Engineer: The site on this PIN domain-containing protein from Planctomycetota mixes greasy helical side chains with many acidic ones. How can a nanobody cover the first kind while accommodating the second?

The target is: MTENKILTYVDANILIAAARGRDDIHQRAMKILDDPNREFTASEFLRLEVLPKPLFNKLNDEAEFYEAFFETIEKWASNFQDIVKDAYKYAVRHGLSALDALHVASALTVGADEFVTGEKPTKPINSVSALKIHSIHSE

The starting nanobody is: DVQLQASGGGSVQAGGSLRLSCVASQNISRFDILGWYRQVPGSQRERVALIFLSRTAYAGSVEGRFTISRDNAKNSIYLQMNNLKPEDSAVYYCRAVEDDGYWGQGTQVTVSS

This is the structural model for those sequences.
Amino acid sequence: MTENKILTYVDANILIAAARGRDDIHQRAMKILDDPNREFTASEFLRLEVLPKPLFNKLNDEAEFYEAFFETIEKWASNFQDIVKDAYKYAVRHGLSALDALHVASALTVGADEFVTGEKPTKPINSVSALKIHSIHSE
Amino acid sequence: DVQLQASGGGSVQAGGSLRLSCVASQNISRFDILGWYRQVPGSQRERVALIFLSRTAYAGSVEGRFTISRDNAKNSIYLQMNNLKPEDSAVYYCRAVEDDGYWGQGTQVTVSS
Repeated sequence: MTENKILTYVDANILIAAARGRDDIHQRAMKILDDPNREFTASEFLRLEVLPKPLFNKLNDEAEFYEAFFETIEKWASNFQDIVKDAYKYAVRHGLSALDALHVASALTVGADEFVTGEKPTKPINSVSALKIHSIHSE
Repeated sequence: DVQLQASGGGSVQAGGSLRLSCVASQNISRFDILGWYRQVPGSQRERVALIFLSRTAYAGSVEGRFTISRDNAKNSIYLQMNNLKPEDSAVYYCRAVEDDGYWGQGTQVTVSS
């Protein structure tokens, strides 16, 4: 039988919330990451955003969590020239930060079905209609 | 405090199979990361197989030959090792991580040509 999984790109704040704390946002992030109906995708921009600081500060437990996540990823966003070009367009159109724009462009390039963020629903990233955005910030 | 007890090592000829077991003193469903590592003398431990939440990953050198699994009812983690090669000879360690990480004692695997 063919399994139908939702191809999901997560924002860095989802990984950070999952790796730290025990509050409500942590629990919601873990529910996303532990969902067997989701397949996760990523980019090297996401790796660059989350791994250097804990490695530099010798926060090995946190780094191990991120590395474990990345090791399970089969589909990596590539074609970095196109991603950066598209990110610029989305940043201008939607008022995105550089990293948010790179993540949106990466998710679109890899064909993600869904983008999950911890940002408030009122933040600019939620205006990107080309991508199904799911915010776990509230509720 | 969590204790991990690894077992199942031994000597086999190349091409043979072994199944490693690791029994935890507490419920393994609480861990975000479960894994098997191996180490030869003079080298760093290397990850061989990983369960991250509901997903698995393998080192390229063992993919297709090794299978990691878990049995929550028995608080156990397994490594099925098929088509063993001499370069698989090492001390194998299980690992479990939540906030803190825990190591099992090693179990020796020796593969002779």

Analyst: All structures and outcomes here are computed, and none is measured. Numbering runs sequentially along each chain, not by an antibody scheme. At the start, the binder's CDR2 lies across target helices, while its R47, R95 and D99 form salt bridges with target E71, E64 and R22, respectively.

Engineer: Judge the mutant with D32T and S54A: does predicted binding drop?

Analyst: No, it climbs, and this becomes the running best. In CDR1, D32 lay against target F65, whereas T32 just grazes target M30. In CDR2, S54 only brushed target D34 and P36, but A54 rests on P36 and hydrogen-bonds to D34 through its backbone. Removing a charge beside an aromatic ring may help, as may the closer loop, but neither substitution is tested alone.

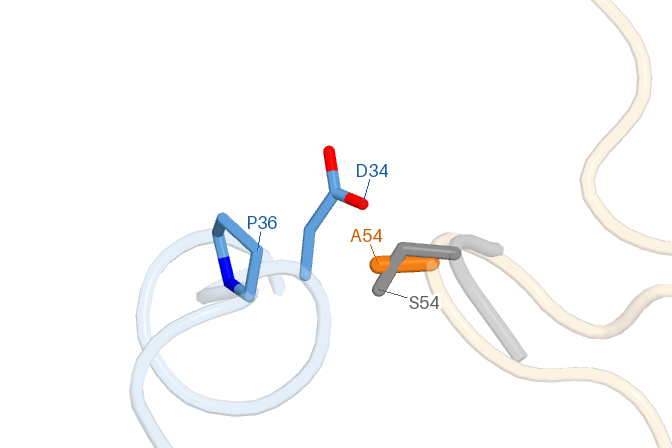
S54A beside target D34 and P36, with the old side chain gray, the new one orange and target residues blue. Only one of the repeated predictions is pictured each time, with dashes for its possible hydrogen bonds; only those that persist from model to model count as bonds in the text.

Engineer: Would F52P hurt how this binder sticks?

Analyst: Yes, it's predicted to hurt badly. The CDR2 ring of F52 lies among target F65, A68, F69 and T72. Proline meets only M30 and F65, and the pose shifts, pulling binder I33 and L50 off target A68. The ring probably anchors the whole arrangement.

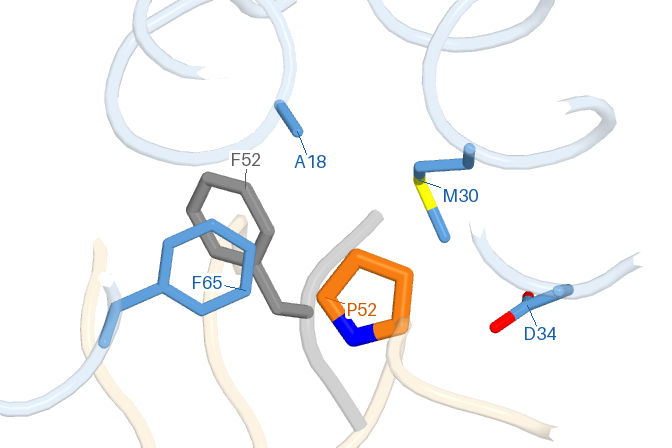
F52P with target A18, M30, D34 and F65, the old binder laid onto the new pose.

Engineer: What does F52Y do to affinity?

Analyst: It lowers predicted affinity sharply. No reliable binding arrangement emerges, so the new contacts are unknown. Tyrosine adds only a hydroxyl, which suggests that this largely nonpolar patch has no room or partner for one.

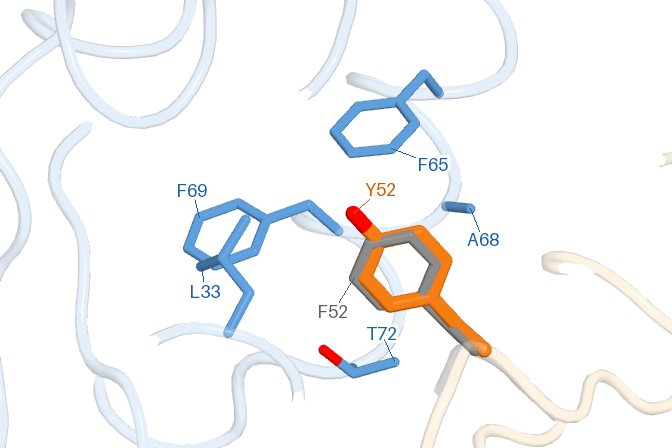
F52Y with target L33, F65, A68, F69 and T72.

Engineer: Where does L50H stand relative to the running best?

Analyst: Far behind, in the prediction. L50 in CDR2 rests against target A68. Histidine keeps that contact, hydrogen-bonds to the A68 backbone and reaches target E71, but binder A54 loses its hold on target D34 and P36. The new bond may not repay burying a polar ring.

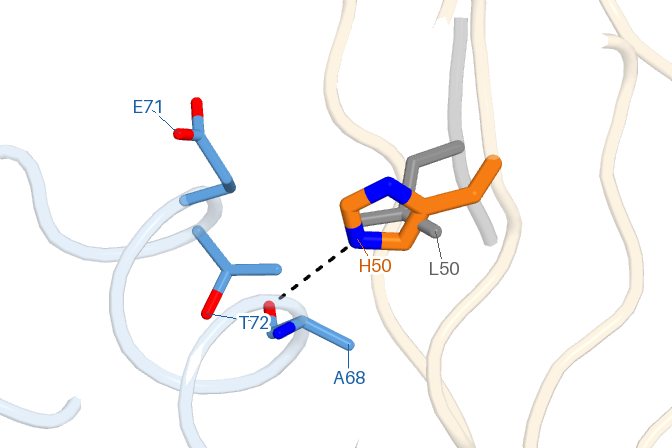
L50H beside target A68, E71 and T72.

Engineer: What's your best estimate for L50Q with D100G: stronger, weaker or unchanged?

Analyst: Weaker, by this estimate. Glutamine also touches target A68 and bonds to its backbone, while binder A57 leaves target T72. In CDR3, glycine removes an acid that sat near target D61. That ought to ease repulsion, so I suspect the polar residue at 50, though the effects aren't separated.

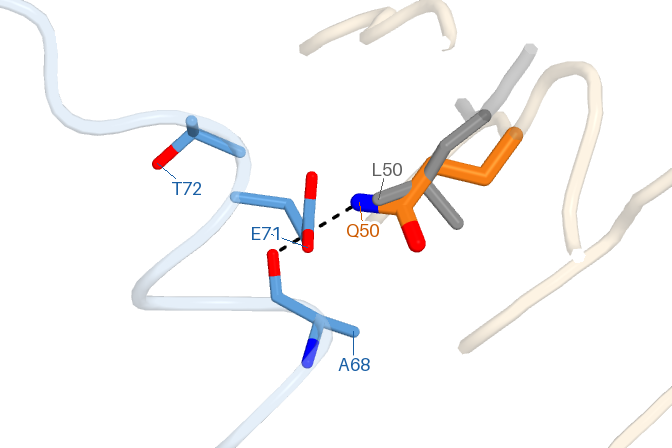
L50Q beside target A68, E71 and T72.

Engineer: Should I expect L50N to boost binding?

Analyst: No, expect a decline. Asparagine hardly reaches target A68 or E71, and a new hydrogen bond from binder Y37 to target E64 doesn't compensate. Leucine's nonpolar surface seems to suit the alanine's methyl group better than these polar replacements do.

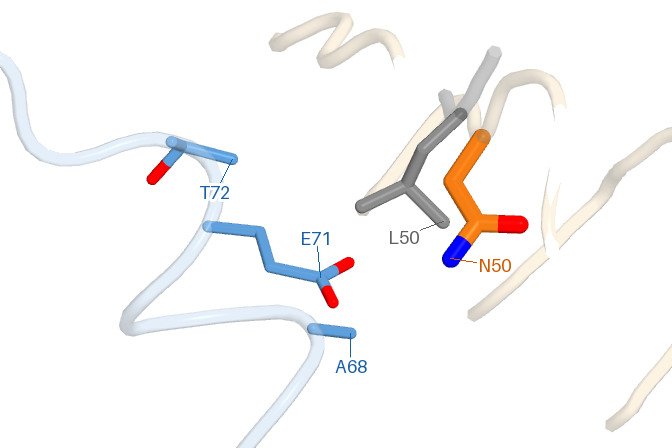
L50N near target A68, E71 and T72.

Engineer: Judge T56H: does binding drop?

Analyst: No, it holds steady in the prediction, and the running best stays. At this CDR2 position, both threonine and histidine only skim target T72, so there is probably little to gain or lose.

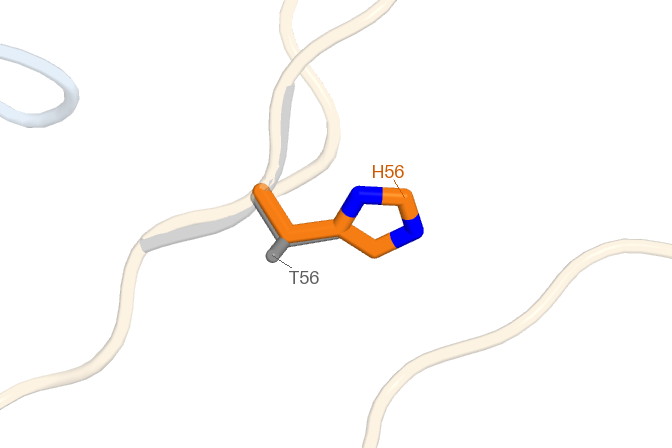
T56H, with no target residue close enough to be drawn.

Engineer: Would F52M with A54L hurt?

Analyst: Yes, they're predicted to hurt a great deal. Methionine keeps target F65, A68 and F69 but misses T72. Leucine still meets target P36 but lacks the backbone bond to D34. A flexible chain may replace the flat ring poorly, or leucine may crowd the loop, and this mutant can't distinguish the two.

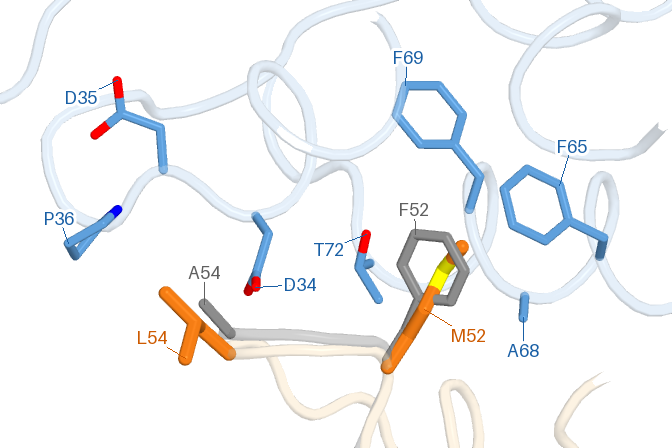
F52M and A54L with target D34, P36, F65, A68, F69 and T72.

Engineer: What do L53I and D99S do to affinity?

Analyst: They lower it, as modelled. Isoleucine in CDR2 touches target M30, L33 and D34, as leucine did, yet binder A54 slips off D34 and P36. Serine in CDR3 forfeits the salt bridge to target R22. Either loss could matter, and new bridges from binder R47 to target E64 and binder R95 to target D61 don't make up the difference.

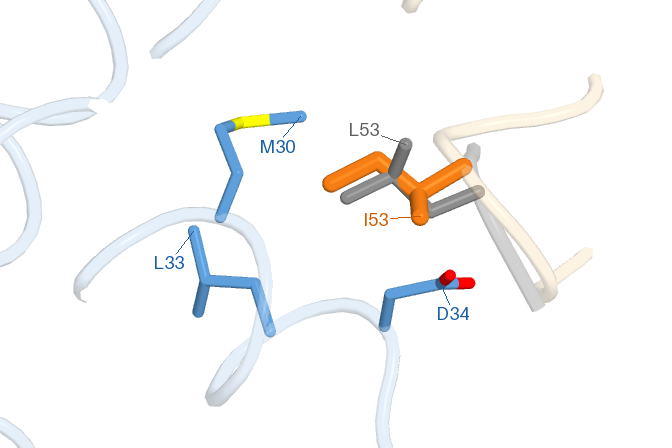
L53I against target M30, L33 and D34.

Engineer: Where does T56Y stand against the running best?

Analyst: About level in the prediction, so it isn't kept. Even tyrosine only grazes target T72. Binder A54 loses its backbone bond to target D34 at no evident cost, so that bond alone is unlikely to explain other outcomes.

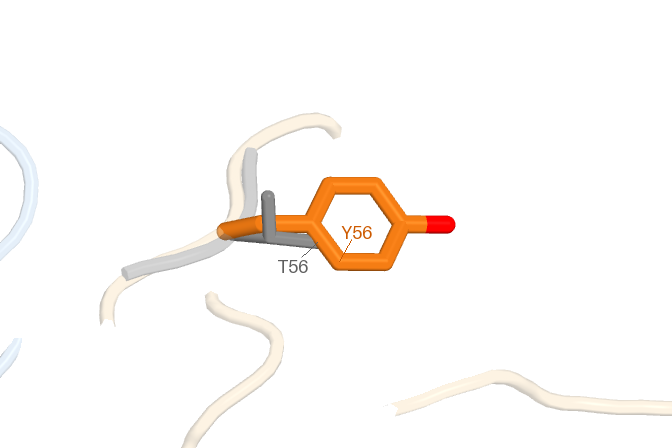
T56Y, with no target residue near enough to be shown.

Engineer: Your best estimate for L53G with D99A?

Analyst: They weaken binding greatly, by this estimate. Glycine gives up leucine's contact with target M30 and L33, and alanine cannot pair with target R22. Binder F52 also loses target T72. Stripping away nonpolar cover is a plausible cost, but the lost charge pair may share the blame.

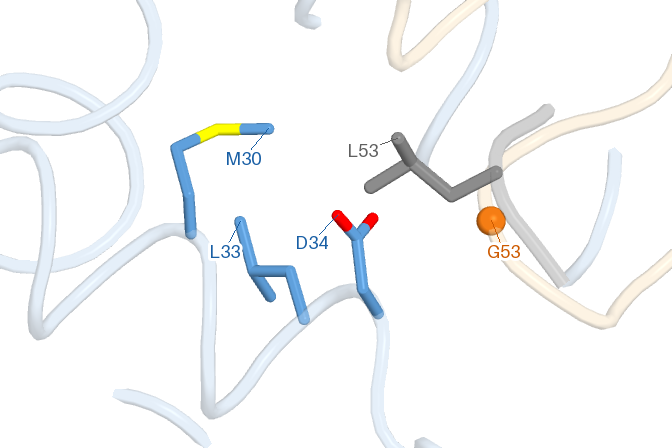
L53G near target M30, L33 and D34.

Engineer: Should I expect a boost from T32E with L53I?

Analyst: No, expect a steep decline. Where threonine brushed target M30, glutamate presses against M30 and F65, putting a charge on greasy surface. Isoleucine keeps leucine's partners, but binder A54 again comes away from target D34 and P36. Its branching near the backbone may disturb the loop, though neither substitution is isolated.

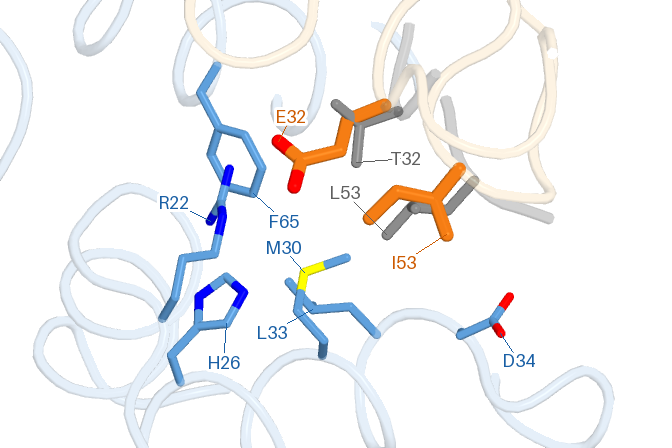
T32E and L53I with target R22, H26, M30, L33, D34 and F65.

Engineer: Judge V97A: does binding drop?

Analyst: No, it's predicted to climb, and A97 joins T32 and A54 in the running best. Both valine and alanine at this CDR3 position make only glancing contact with target E64, and binder R55 loses a hydrogen bond to the backbone of target D35. The contacts don't explain the gain.

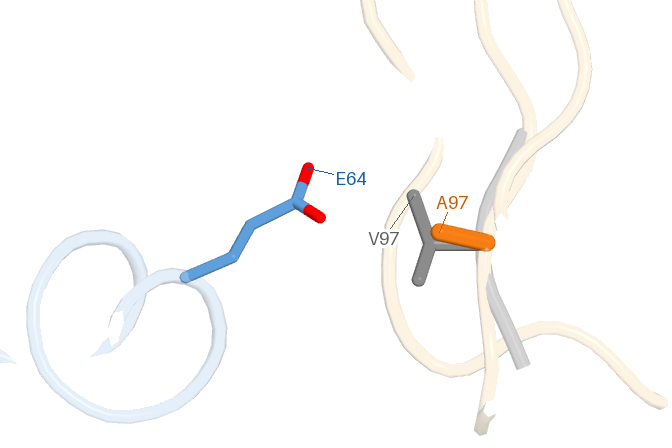
V97A near target E64.

Engineer: Would F52G hurt?

Analyst: Yes, it's predicted to hurt severely, and no trustworthy pose is found. Glycine offers no side chain to cover target F65, A68, F69 and T72, which fits the idea of the ring as an anchor.

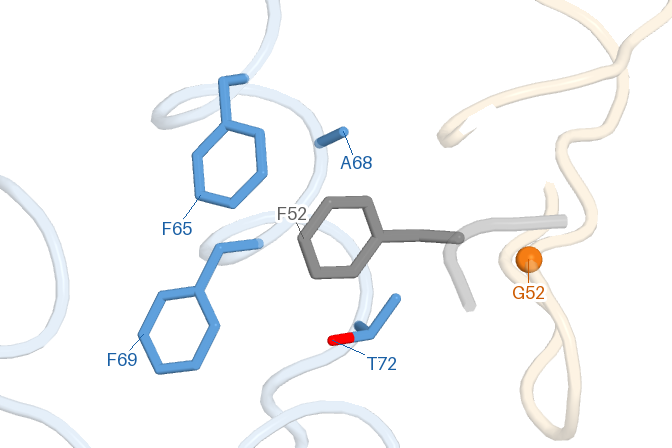
F52G with target F65, A68, F69 and T72, the mutant laid onto the earlier design's pose.

Engineer: What does F52Q do to affinity?

Analyst: It lowers predicted affinity a long way. Glutamine hydrogen-bonds to the backbone of target F65 and F69 and touches A68 and F69, but no longer lies against F65 or T72. Polar bonds appear a poor trade for broad aromatic contact here.

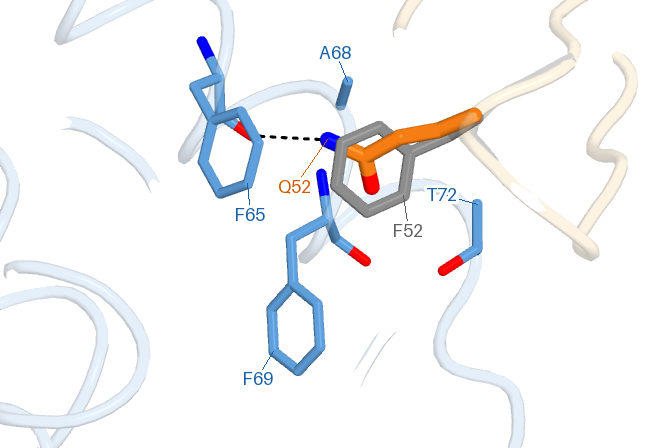
F52Q among target F65, A68, F69 and T72.

Engineer: Where does R55Q stand relative to the running best?

Analyst: Ahead in the prediction, so it is carried forward. This CDR2 residue still lies against target F40 and T72, but its hydrogen bond moves from the backbone of target L33 to that of R38. Binder A54 also settles against target D34. A shorter, neutral side chain may fit more easily near the target's own arginine.

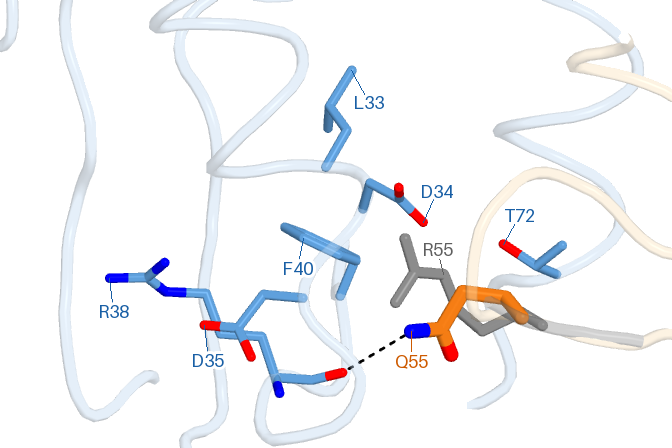
R55Q with target L33, D34, D35, R38, F40 and T72.

Engineer: Your best estimate for F52Y with A57S?

Analyst: Much weaker, by this estimate, with no dependable pose to inspect. Both add hydroxyls, one where F52 met the target's aromatic patch and one where A57 met target E71 and T72. F52Y alone was already very damaging, so this says little about serine.

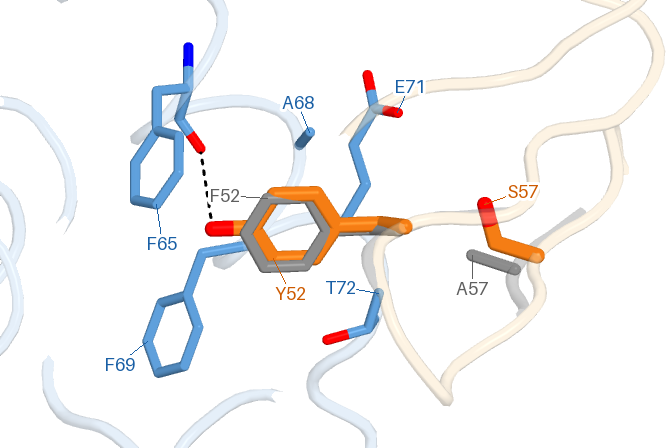
F52Y and A57S with target F65, A68, F69, E71 and T72.

Engineer: Should I expect A57F to boost binding?

Analyst: No, expect a large decline. Alanine in CDR2 fits against target E71 and T72, whereas phenylalanine keeps only E71, and binder F52 loses T72 too. The bulky ring probably wedges the surfaces apart.

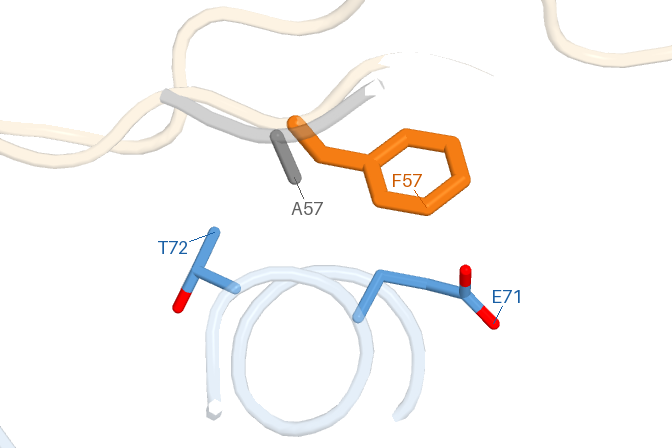
A57F beside target E71 and T72.

Engineer: Which design comes out best overall?

Analyst: The one carrying D32T, S54A, R55Q and V97A. It is predicted to bind far better than the start, with a confidently modelled interface.

Its sequence is: DVQLQASGGGSVQAGGSLRLSCVASQNISRFTILGWYRQVPGSQRERVALIFLAQTAYAGSVEGRFTISRDNAKNSIYLQMNNLKPEDSAVYYCRAAEDDGYWGQGTQVTVSS

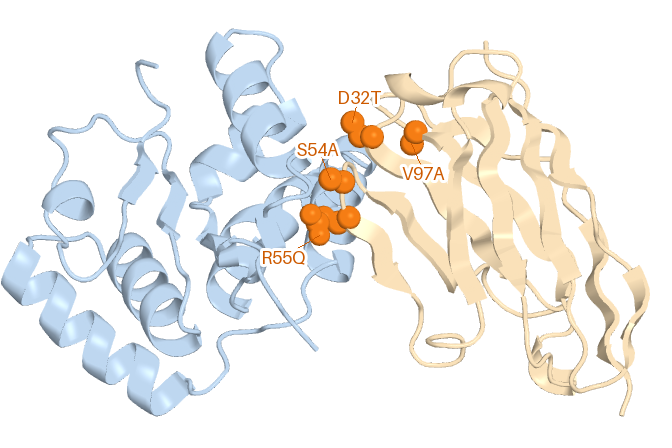
The whole final complex, with the target pale blue, the binder pale orange and side chains that differ from the start as orange spheres.

Engineer: So what does this target want from a binder?

Analyst: The predictions favor a nonpolar core in CDR2. Above all, keep F52 against target F65, A68, F69 and T72, since every mutant replacing it fares far worse. Keep L50 over target A68 and a small residue at 57 beside target E71 and T72. L53 against target M30 and L33 also looks worth keeping, though it is never changed alone.

Around that core, they favor neutral Q55 reaching the backbone of target R38, alanine at 97, and T32 together with A54. Position 56 tolerates the larger residues tried. Binder R47 and R95 retain salt bridges with target E71 and E64, although their worth is untested. Avoid polar side chains at 50 and 52, bulk at 57 and probably an acid at 32. On this surface, a new hydrogen bond is not predicted to make up for losing a close nonpolar fit.